# Reshaping a nanobody against a DUF1266 protein

The target is a DUF1266 domain-containing protein from Bacillota, and the sequence used here may be just one domain of it.

Target sequence: MSREELTKIIMDLFKTNKSVEAKLNLIFGGEDYGTTLLEKYKKRMYKIFNPSDIVRTGFSLEEAQRALSEFADICDSGRWYGDLALYFAECATDFTMCYGDINEKFYDVLGDAYHDAIVIAGKDEELYQLWKDRLEYILHEFSGFGWGMGDYITEEYYSLPWIEEE

The binder is a 119-residue nanobody, numbered sequentially rather than by an antibody scheme.

Starting design: QVQLVESGGGLVQAGGSLRLSCAASGITLRGYVVGWYRQAPGKERELVAGILVSVGKTYYADSVKGRFTISRDNAKNTVYLQMNSLKPEDTAVYYCAARDIASTEFAYWGQGTQVTVSS

Backbone model:
């Protein structure tokens, strides 16, 4: 297969597939593109968690999870995905504070997103320092919370190698 | 097994009042949005009122705003629809429905209770 044939195939995929377009732009656009794309996904995530009338229109956990999985497919990297996963957990935390107890599935999904952010922060101390206030916000809001979330979030946070217990 | 059971329907003269109840078993309504739907013959089912049971946030269709009041009693796992100043156009089968707050679709439906408002 020639270089020209490969280039044509790649350009055809780029033009016809938004996921491939975003992935290639991330490779070539670097930090600036990644930051812009992350902010677009955060805005989408925010809108999903903050409907104008939750009683009439509802909230779709599935749409929020889809946004996160779409972003995971584009990024491949831990830092961009981890930032959005942490944002997901923040939105879900705020949702809980606004609407009260939700259900077991909601908290399993929140916990999974927090776990993903914790794993990524555990591999890179600079990411931990960047995300520290956000991770601790969730920790503080779930202190003493039911559904096992208080214990779970505490265990996850204190599993980080950067945490010194005195 | 999840069940929603409506009660309180019946025949009433225009201007009168009825109170519908929706008692749930098999789920705790605190994690749910409960809606009251109605369907008149030949018409599509419409959402009349709804309540997020955990915090008491409500919704009312314009056609019933100011006349209908939705409420809950968490101890009894029950949601109520107080219908005042009833009109003949309120005549319909009223259904209680519940959906998880983290969903857009109602998963559980009652059998319905007939409300008839005579002129």
């Amino acid at each position: 297969m020639s270089r020209e044939e490969l280039t044509k195939i790649i350009m055809d995929l780029f033009k016809t597939n938004k996921s491939v377009e975003a992935k290639l732009n991330l490779i070539f656009g670097g930090e600036d593109y990644g930051t812009t794309l992350l902010e677009k996904y955060k805005k989408r995530m925010y809108k999903i968690f903050n409907p104008s009338d939750i009683v009439r229109t509802g909230f779709s956990l599935e749409e929020a999870q889809r946004a996160l999985s779409e972003f995971a497919d584009i990024c491949d990297s831990g830092r961009w995905y981890g930032d959005l996963a942490l944002y997901f957990a923040e939105c879900a935390t705020d949702f809980t504070m606004c609407y009260g107890d939700i259900n077991e599935k909601f908290y399993d999904v929140l916990g999974d997103a927090y776990h993903d952010a914790i794993v990524i922060a555990g591999k890179d101390e600079e990411l931990y320092q960047l995300w520290k206030d956000r991770l601790e916000y969730i920790l503080h809001e779930f202190s003493g919370f039911g559904w096992g979330m208080g214990d779970y979030i505490t265990e996850e946070y204190y599993s980080l190698p950067w945490i010194e217990e005195e | 097994q999840v069940q929603l059971v409506e009660s309180g329907g019946g025949l009433v003269q225009a201007g009168g009042s009825l109170r519908l109840s929706c008692a749930a078993s098999g789920i705790t309504l605190r994690g749910y949005v409960v809606g009251w739907y109605r369907q008149a013959p030949g018409k599509e089912r419409e959402l009349v009122a709804g309540i997020l049971v955990s915090v008491g946030k409500t919704y009312y269709a314009d056609s019933v705003k100011g006349r209908f009041t939705i409420s809950r009693d968490n101890a009894k796992n029950t949601v109520y629809l107080q219908m005042n100043s009833l009109k003949p156009e309120d005549t319909a089968v009223y259904y209680c429905a519940a959906r998880d707050i983290a969903s857009t679709e109602f998963a559980y439906w009652g059998q319905g209770t007939q409300v008839t408002v005579s002129s």

The site combines a target loop running through Ile54, Val55, Arg56 and Phe59 with a neighbouring patch formed by Phe95, Tyr99, Ile102 and Asn103. The nanobody meets it mainly with CDR2 and CDR3. Every structure and binding outcome here is computed rather than measured. Each trial mutates the current lead, the best design so far, and is compared with it.

## Trial 1: Tyr59 to Glu, Arg99 to Trp and Asp100 to Leu

In CDR2, Tyr59 lies against the target's Val55 and Arg56. In CDR3, Arg99 hydrogen-bonds to the target backbone at Ile54 and Val55, and Asp100 to the target's Asn103. With Glu, Trp and Leu in their places, the design is predicted to bind far worse and has no reliable pose. An aromatic surface and the CDR3 side-chain hydrogen bonds are exchanged together, so no single mutation can be blamed.

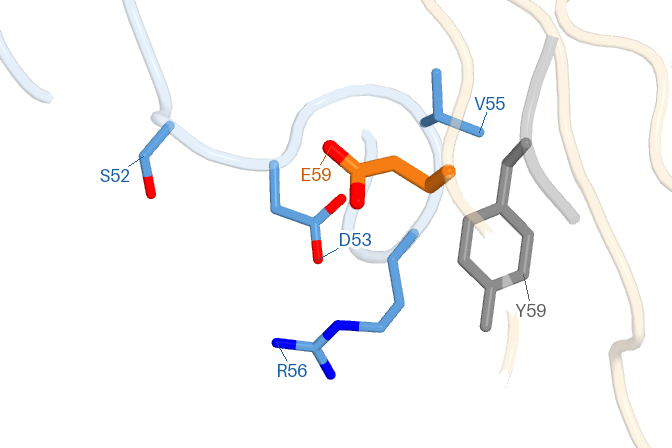
Tyr59 to Glu near the target's Asp53, Val55 and Arg56, with the old side chain gray, the new one orange and target residues blue. Throughout, dashed lines are the polar contacts of just the one model drawn; the text counts only contacts that most of the models share.

## Trial 2: Ser103 to Val

Ser103 of CDR3 makes a main-chain hydrogen bond with the backbone of the target's Phe59. Valine here is predicted to bind better and becomes the current lead. The bond survives, and the binder's Thr104 now rests on the target's Gly58. A β-branched residue favors an extended backbone, which may steady this pairing.

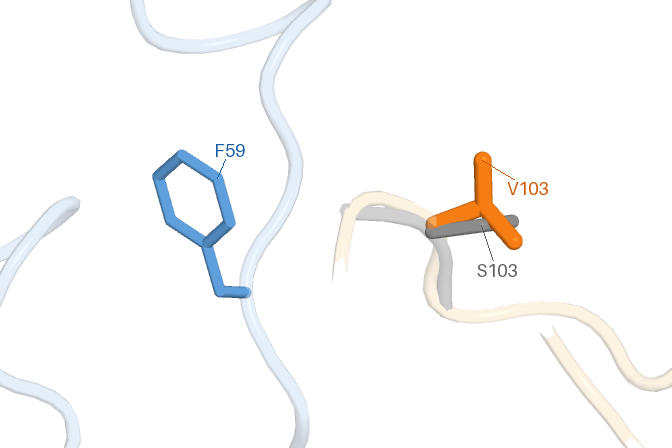
Ser103 to Val beside the target's Phe59.

## Trial 3: Gly50 to Gln

Gly50 of CDR2 only grazes the target's Val55. With glutamine, predicted binding is far worse, and the complex cannot be placed with confidence. The absence of a side chain may be what leaves room for the target loop.

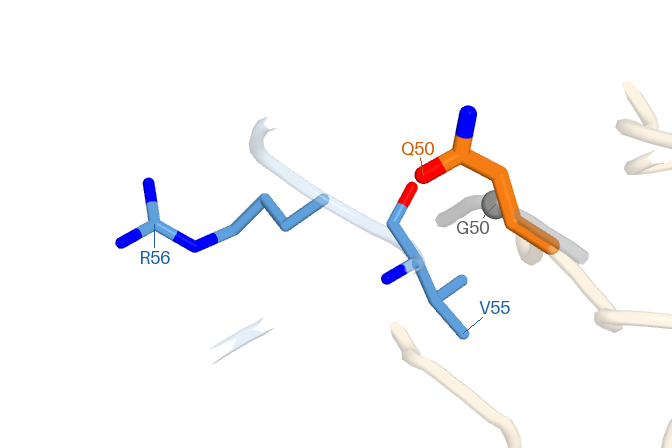
Gly50 to Gln near the target's Val55 and Arg56.

## Trial 4: Val55 to Pro

The binder's own Val55, in CDR2, leans on the target's Tyr99. Proline is predicted to bind about equally well, and the current lead stays. Its ring only brushes Tyr99, suggesting that this contact can loosen at little cost.

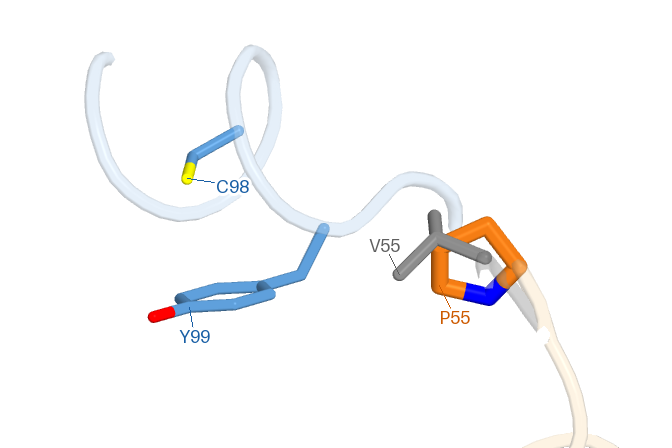
The binder's Val55 to Pro beside the target's Cys98 and Tyr99.

## Trial 5: Lys57 to Tyr

Lys57 of CDR2 lies along the target's Ile54 and Val55. The tyrosine variant is predicted to bind better and takes over as the current lead. Its ring settles against the target's Tyr99. A broad aromatic side chain probably suits these largely nonpolar surroundings better than a flexible, charged one.

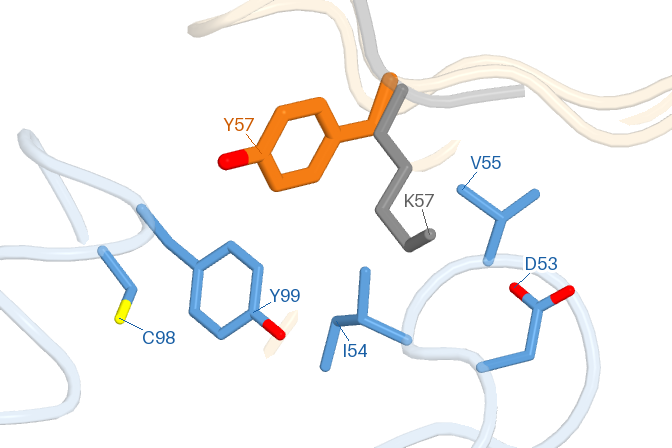
Lys57 to Tyr among the target's Asp53, Ile54, Val55 and Tyr99.

## Trial 6: Tyr59 to Lys

In the current lead, Tyr59 covers the target's Val55 and Arg56 and also hydrogen-bonds to Arg56. Lysine is predicted to bind far worse, with no dependable pose. Since the earlier design carrying Glu here also fared badly, losing the ring is a plausible common cause, although a positive charge beside Arg56 could add to the cost.

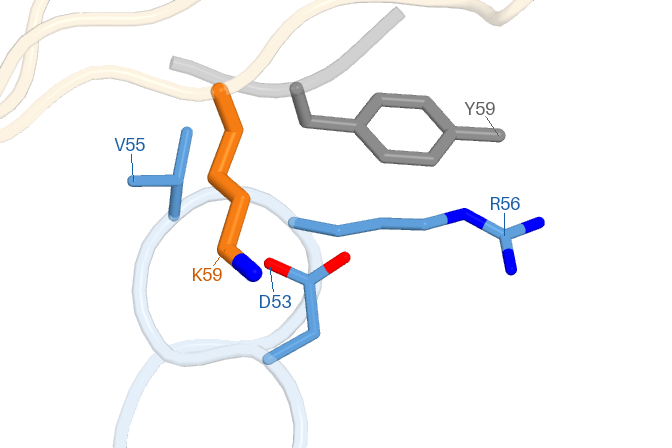
Tyr59 to Lys near the target's Asp53, Val55 and Arg56.

## Trial 7: Gly50 to Tyr

Gly50, still in faint contact with the target's Val55, now receives an aromatic ring. Predicted binding becomes far worse, and no convincing complex emerges. Glutamine and tyrosine differ in chemistry but both add bulk, which points to a lack of space.

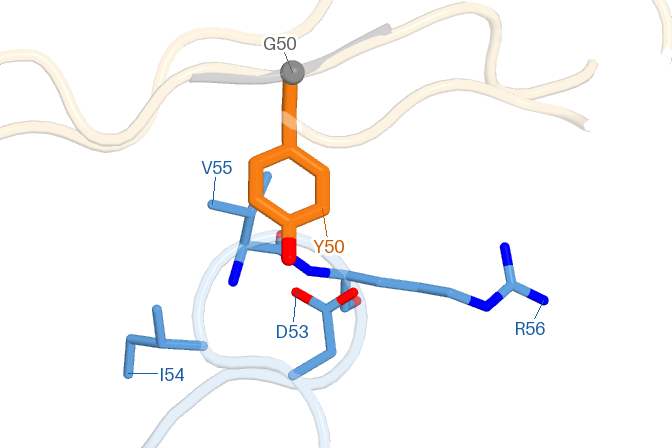
Gly50 to Tyr, laid onto the earlier design's pose, with the target's Asp53, Ile54, Val55 and Arg56.

## Trial 8: Ala102 to Pro

Ala102 of CDR3 touches the target's Phe59 and shares a backbone hydrogen bond with Leu61. The proline variant is predicted to bind worse. It keeps both interactions and reaches the target's Ile102, but the binder's Ile101 loses the target's Ile54 and Tyr99. The rigid ring may shift CDR3 at its neighbour's expense.

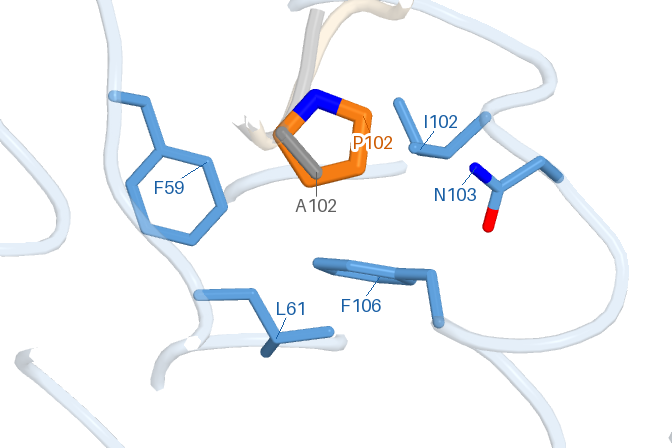
Ala102 to Pro among the target's Phe59, Leu61 and Ile102.

## Trial 9: Arg99 to Trp

Arg99, which hydrogen-bonds to the target backbone at Ile54 and Val55, is now mutated alone. The design is predicted to bind far worse. Tryptophan makes only glancing contact with Val55. The backbone bond to the target's Phe59 passes from the binder's Val103 to Ile101, which lets go of the target's Tyr99. Without arginine's hydrogen-bond donors, CDR3 appears to slip out of register.

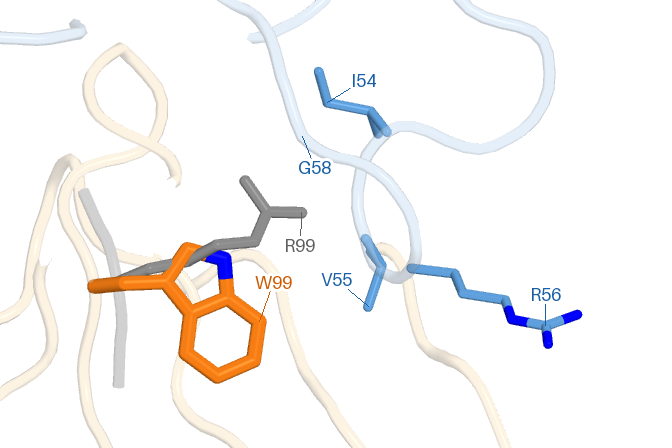
Arg99 to Trp beside the target's Ile54, Val55, Arg56 and Gly58.

## Trial 10: Ala102 to Ile

Ala102 offers just a methyl group to the target's Phe59, alongside its backbone bond to Leu61. Isoleucine is predicted to bind better and is carried forward. It keeps that bond and nestles among the target's Phe59, Leu61, Lys105 and Phe106, while the binder's Thr104 gains contact with Phe59. It seems to fill a hydrophobic hollow without proline's constraint on the backbone.

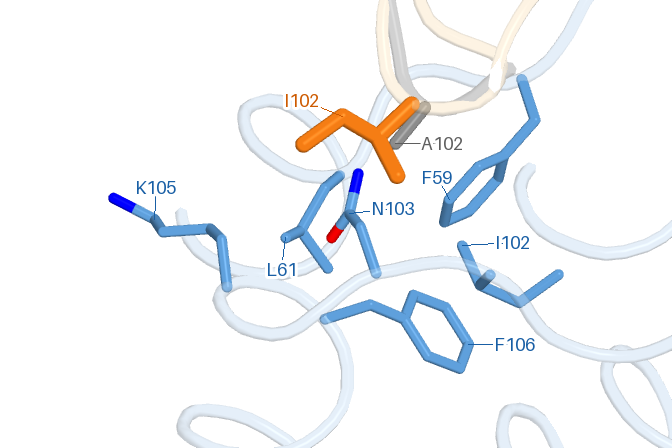
Ala102 to Ile among the target's Phe59, Leu61, Lys105 and Phe106.

## Trial 11: Ile51 to Met, Ser54 to Thr and Val55 to Ile

All three positions are in CDR2. Ile51 skims the target's Val55, Ser54 hydrogen-bonds to the backbone of the target's Tyr99, and the binder's Val55 now lightly touches Tyr99 and Gly100. Together the mutations are predicted to bind better, and all enter the current lead.

Met51 stays marginal, and Thr54 gives up the hydrogen bond for faint contact with the target's Tyr99 and Asp101. Ile55 sits firmly on Tyr99, and the binder's Tyr57 gains packing and a hydrogen bond with the target's Asp53. CDR2 may be better seated overall, but the credit cannot be divided.

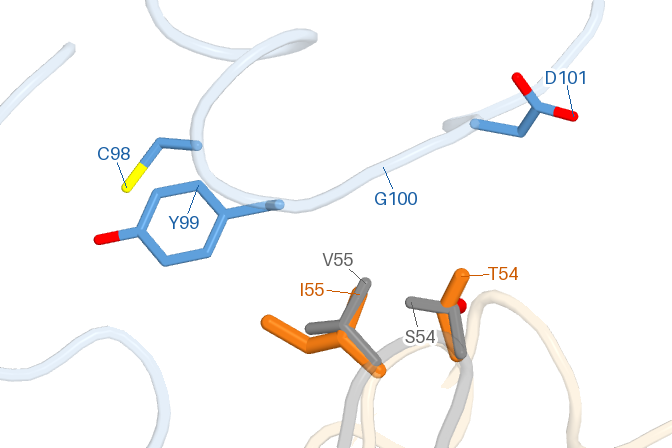
The binder's Val55 to Ile and Ser54 to Thr beside the target's Tyr99, Gly100 and Asp101.

## Trial 12: Gly31 to Thr, Ile55 to Ser and Tyr57 to Arg

Gly31 of CDR1 has no steady contact, and Ile55 rests on the target's Tyr99. Tyr57 by now lies over the target's Asp53, Ile54 and Val55, hydrogen-bonding to Asp53. This combination is predicted to bind worse.

Thr31 grazes the target's Ile102, and Ser55 only just reaches Tyr99. Arg57 lies against Tyr99 and bonds to the target backbone at Cys98, while the binder's Ile101 loses Tyr99. The new polar contact probably fails to repay the lost packing, though the mutations are not separated.

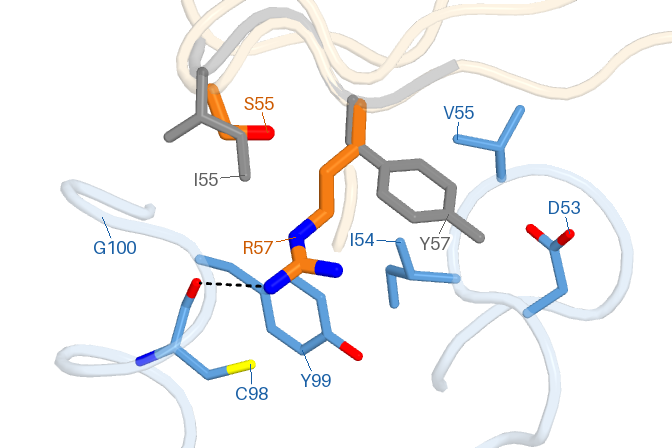
Tyr57 to Arg and Ile55 to Ser near the target's Asp53, Cys98 and Tyr99.

## Trial 13: Val33 to Lys, Tyr59 to Glu and Asp100 to Met

Val33 of CDR1 presses on the target's Val55, Tyr59 spans the target's Asp53, Val55 and Arg56, and Asp100 bonds to the target's Asn103. The triple mutant is predicted to bind far worse and yields no trustworthy pose. Placing charges around the nonpolar Val55 is a likely cost, but the loss of Asp100 may also matter.

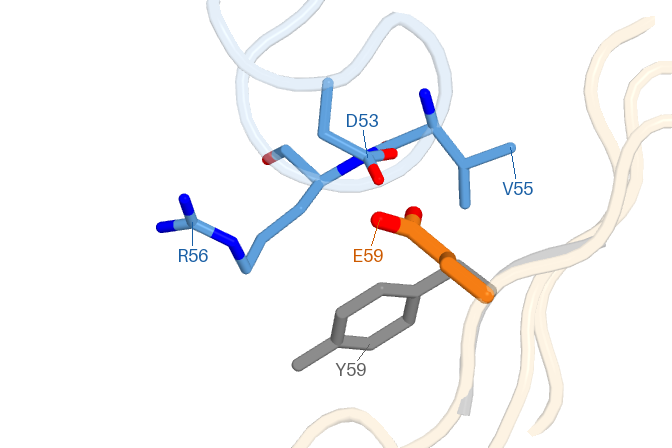
Tyr59 to Glu, laid onto the earlier design's pose, with the target's Asp53, Val55 and Arg56.

## Trial 14: Ile55 to Trp

Ile55 sits against the target's Tyr99. Enlarging it to tryptophan makes predicted binding worse. The indole still meets Tyr99 and extends to the target's Gly100, so the contacts do not explain the decline.

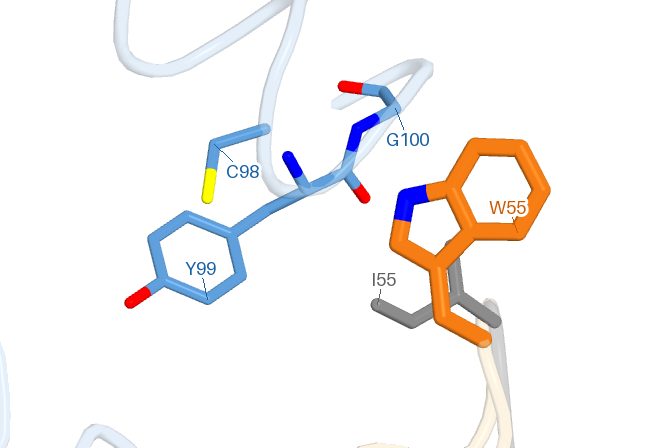
Ile55 to Trp beside the target's Cys98, Tyr99 and Gly100.

## Trial 15: Thr104 to Glu

Thr104 of CDR3 lies against the target's Gly58 and Phe59. Glutamate is predicted to bind far worse. It hydrogen-bonds to the target's Ser60 and the backbone of Leu61 and Glu62, but sits close to Glu62's like charge. The binder's Arg99 loses its bond to the target's Ile54, and the binder's Ile102 loses both the Leu61 backbone bond and contact with Lys105. Repulsion and a displaced CDR3 probably outweigh the new bonds.

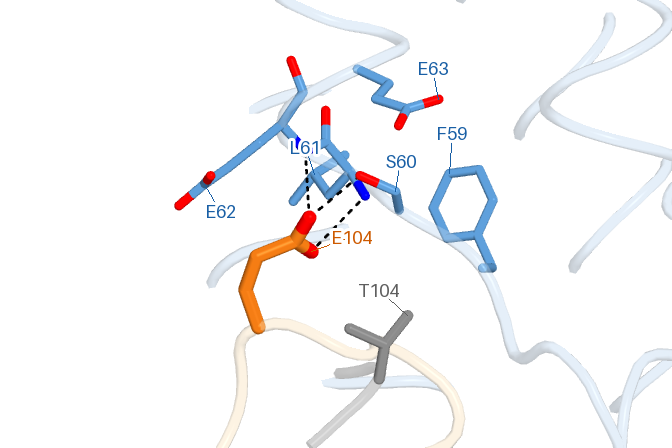
Thr104 to Glu, with the old binder laid onto the new pose, near the target's Ser60, Leu61 and Glu62.

## Trial 16: Arg99 to Asn

Arg99 reaches the target backbone at Ile54 and Val55. With asparagine, the design is predicted to bind far worse and its pose is uncertain. An amide can donate hydrogen bonds, but this one is much shorter. Taken with tryptophan, the result suggests that the position needs arginine's combination of reach and donors.

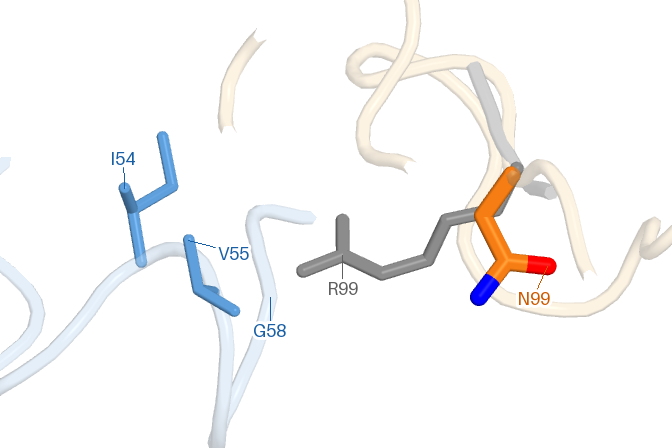
Arg99 to Asn near the target's Ile54, Val55 and Gly58.

## Trial 17: Thr54 to Ser, Tyr57 to Lys and Ile102 to Ala

These mutations restore three starting residues. Thr54 brushes the target's Tyr99 and Asp101, Tyr57 engages the target's Asp53 through Val55, and the binder's Ile102 fills the hollow by Phe59. The reversion is predicted to bind far worse.

Ser54 recovers its bond to the Tyr99 backbone, but Lys57 has no hold on Asp53, and Ala102 retains only Phe59 and the Leu61 backbone bond. This fits the gains seen when positions 57 and 102 were changed singly.

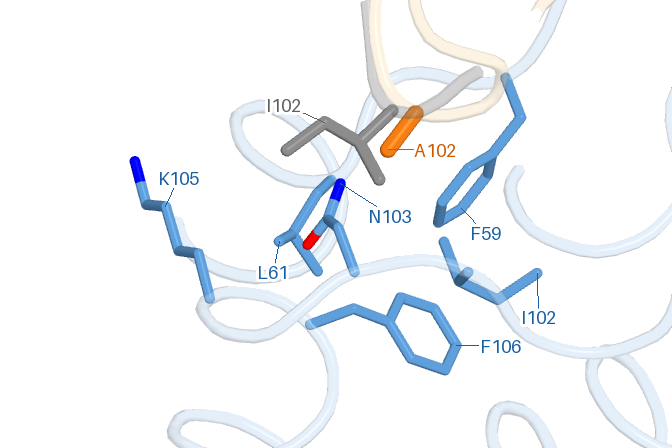
The binder's Ile102 to Ala among the target's Phe59, Leu61, Lys105 and Phe106.

## Trial 18: Thr104 to Phe

Thr104, resting on the target's Gly58 and Phe59, is exchanged for a large aromatic residue. The prediction is for far worse binding. Phe104 spreads along the target from Val55 to Gly58 and bonds to the Phe59 backbone. However, the binder's Arg99 loses its backbone bonds, Tyr59 leaves the target's Asp53, and the binder's Glu105 approaches the target's Glu62. As with glutamate, a larger side chain seems to gain local contacts by disturbing Arg99.

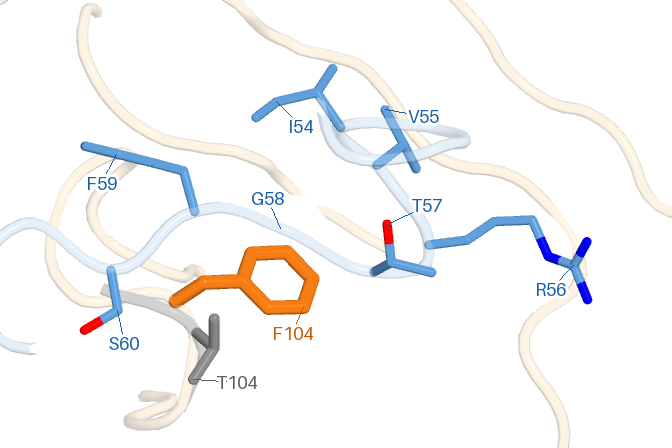
Thr104 to Phe along the target's Val55, Arg56, Thr57, Gly58 and Phe59.

## The final design

The best design is the one from trial 11, carrying Ile51 to Met, Ser54 to Thr, Val55 to Ile, Lys57 to Tyr, Ala102 to Ile and Ser103 to Val. It is predicted to bind far better than the start, and its interface is modelled with confidence.

Final sequence: QVQLVESGGGLVQAGGSLRLSCAASGITLRGYVVGWYRQAPGKERELVAGMLVTIGYTYYADSVKGRFTISRDNAKNTVYLQMNSLKPEDTAVYYCAARDIIVTEFAYWGQGTQVTVSS

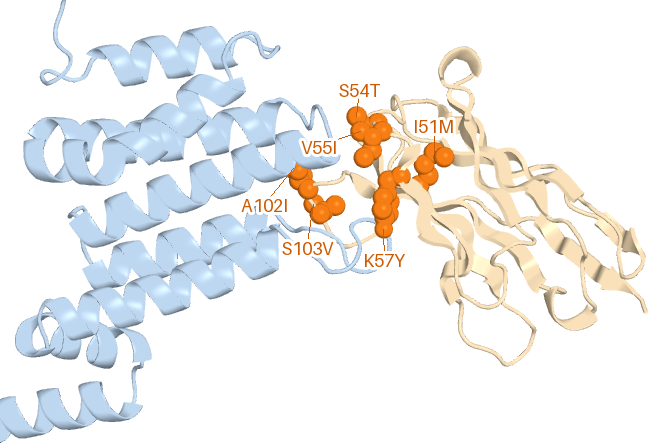
The whole final complex, with the target pale blue, the binder pale orange and side chains that differ from the start as orange spheres.

## What this target wants from a binder

In CDR3, the predictions favor Arg99 to grip the target backbone at Ile54 and Val55, and isoleucine at 102 to fill the hollow formed by the target's Phe59, Leu61, Lys105 and Phe106. They also favor valine at 103, whose main chain pairs with Phe59, and a compact threonine at 104. The binder's Ile101, which meets the target's Ile54, Phe95, Tyr99 and Ile102, is never mutated, and Asp100 is never tested alone.

In CDR2, they favor tyrosines at 57 and 59 over the target's Asp53 to Arg56 stretch, glycine at 50, and a modest nonpolar residue at 55 against the target's Tyr99. Val33 and the framework's Leu47 add contacts with the target's Val55 and Arg56, respectively, though their separate contributions are unknown.

The predictions argue against bulk at binder positions 50, 55 and 104, charged replacements for the two tyrosines, proline at 102, and an acid near the target's Glu62. Extra contacts are not expected to help when they pull Arg99 or Ile101 off the target.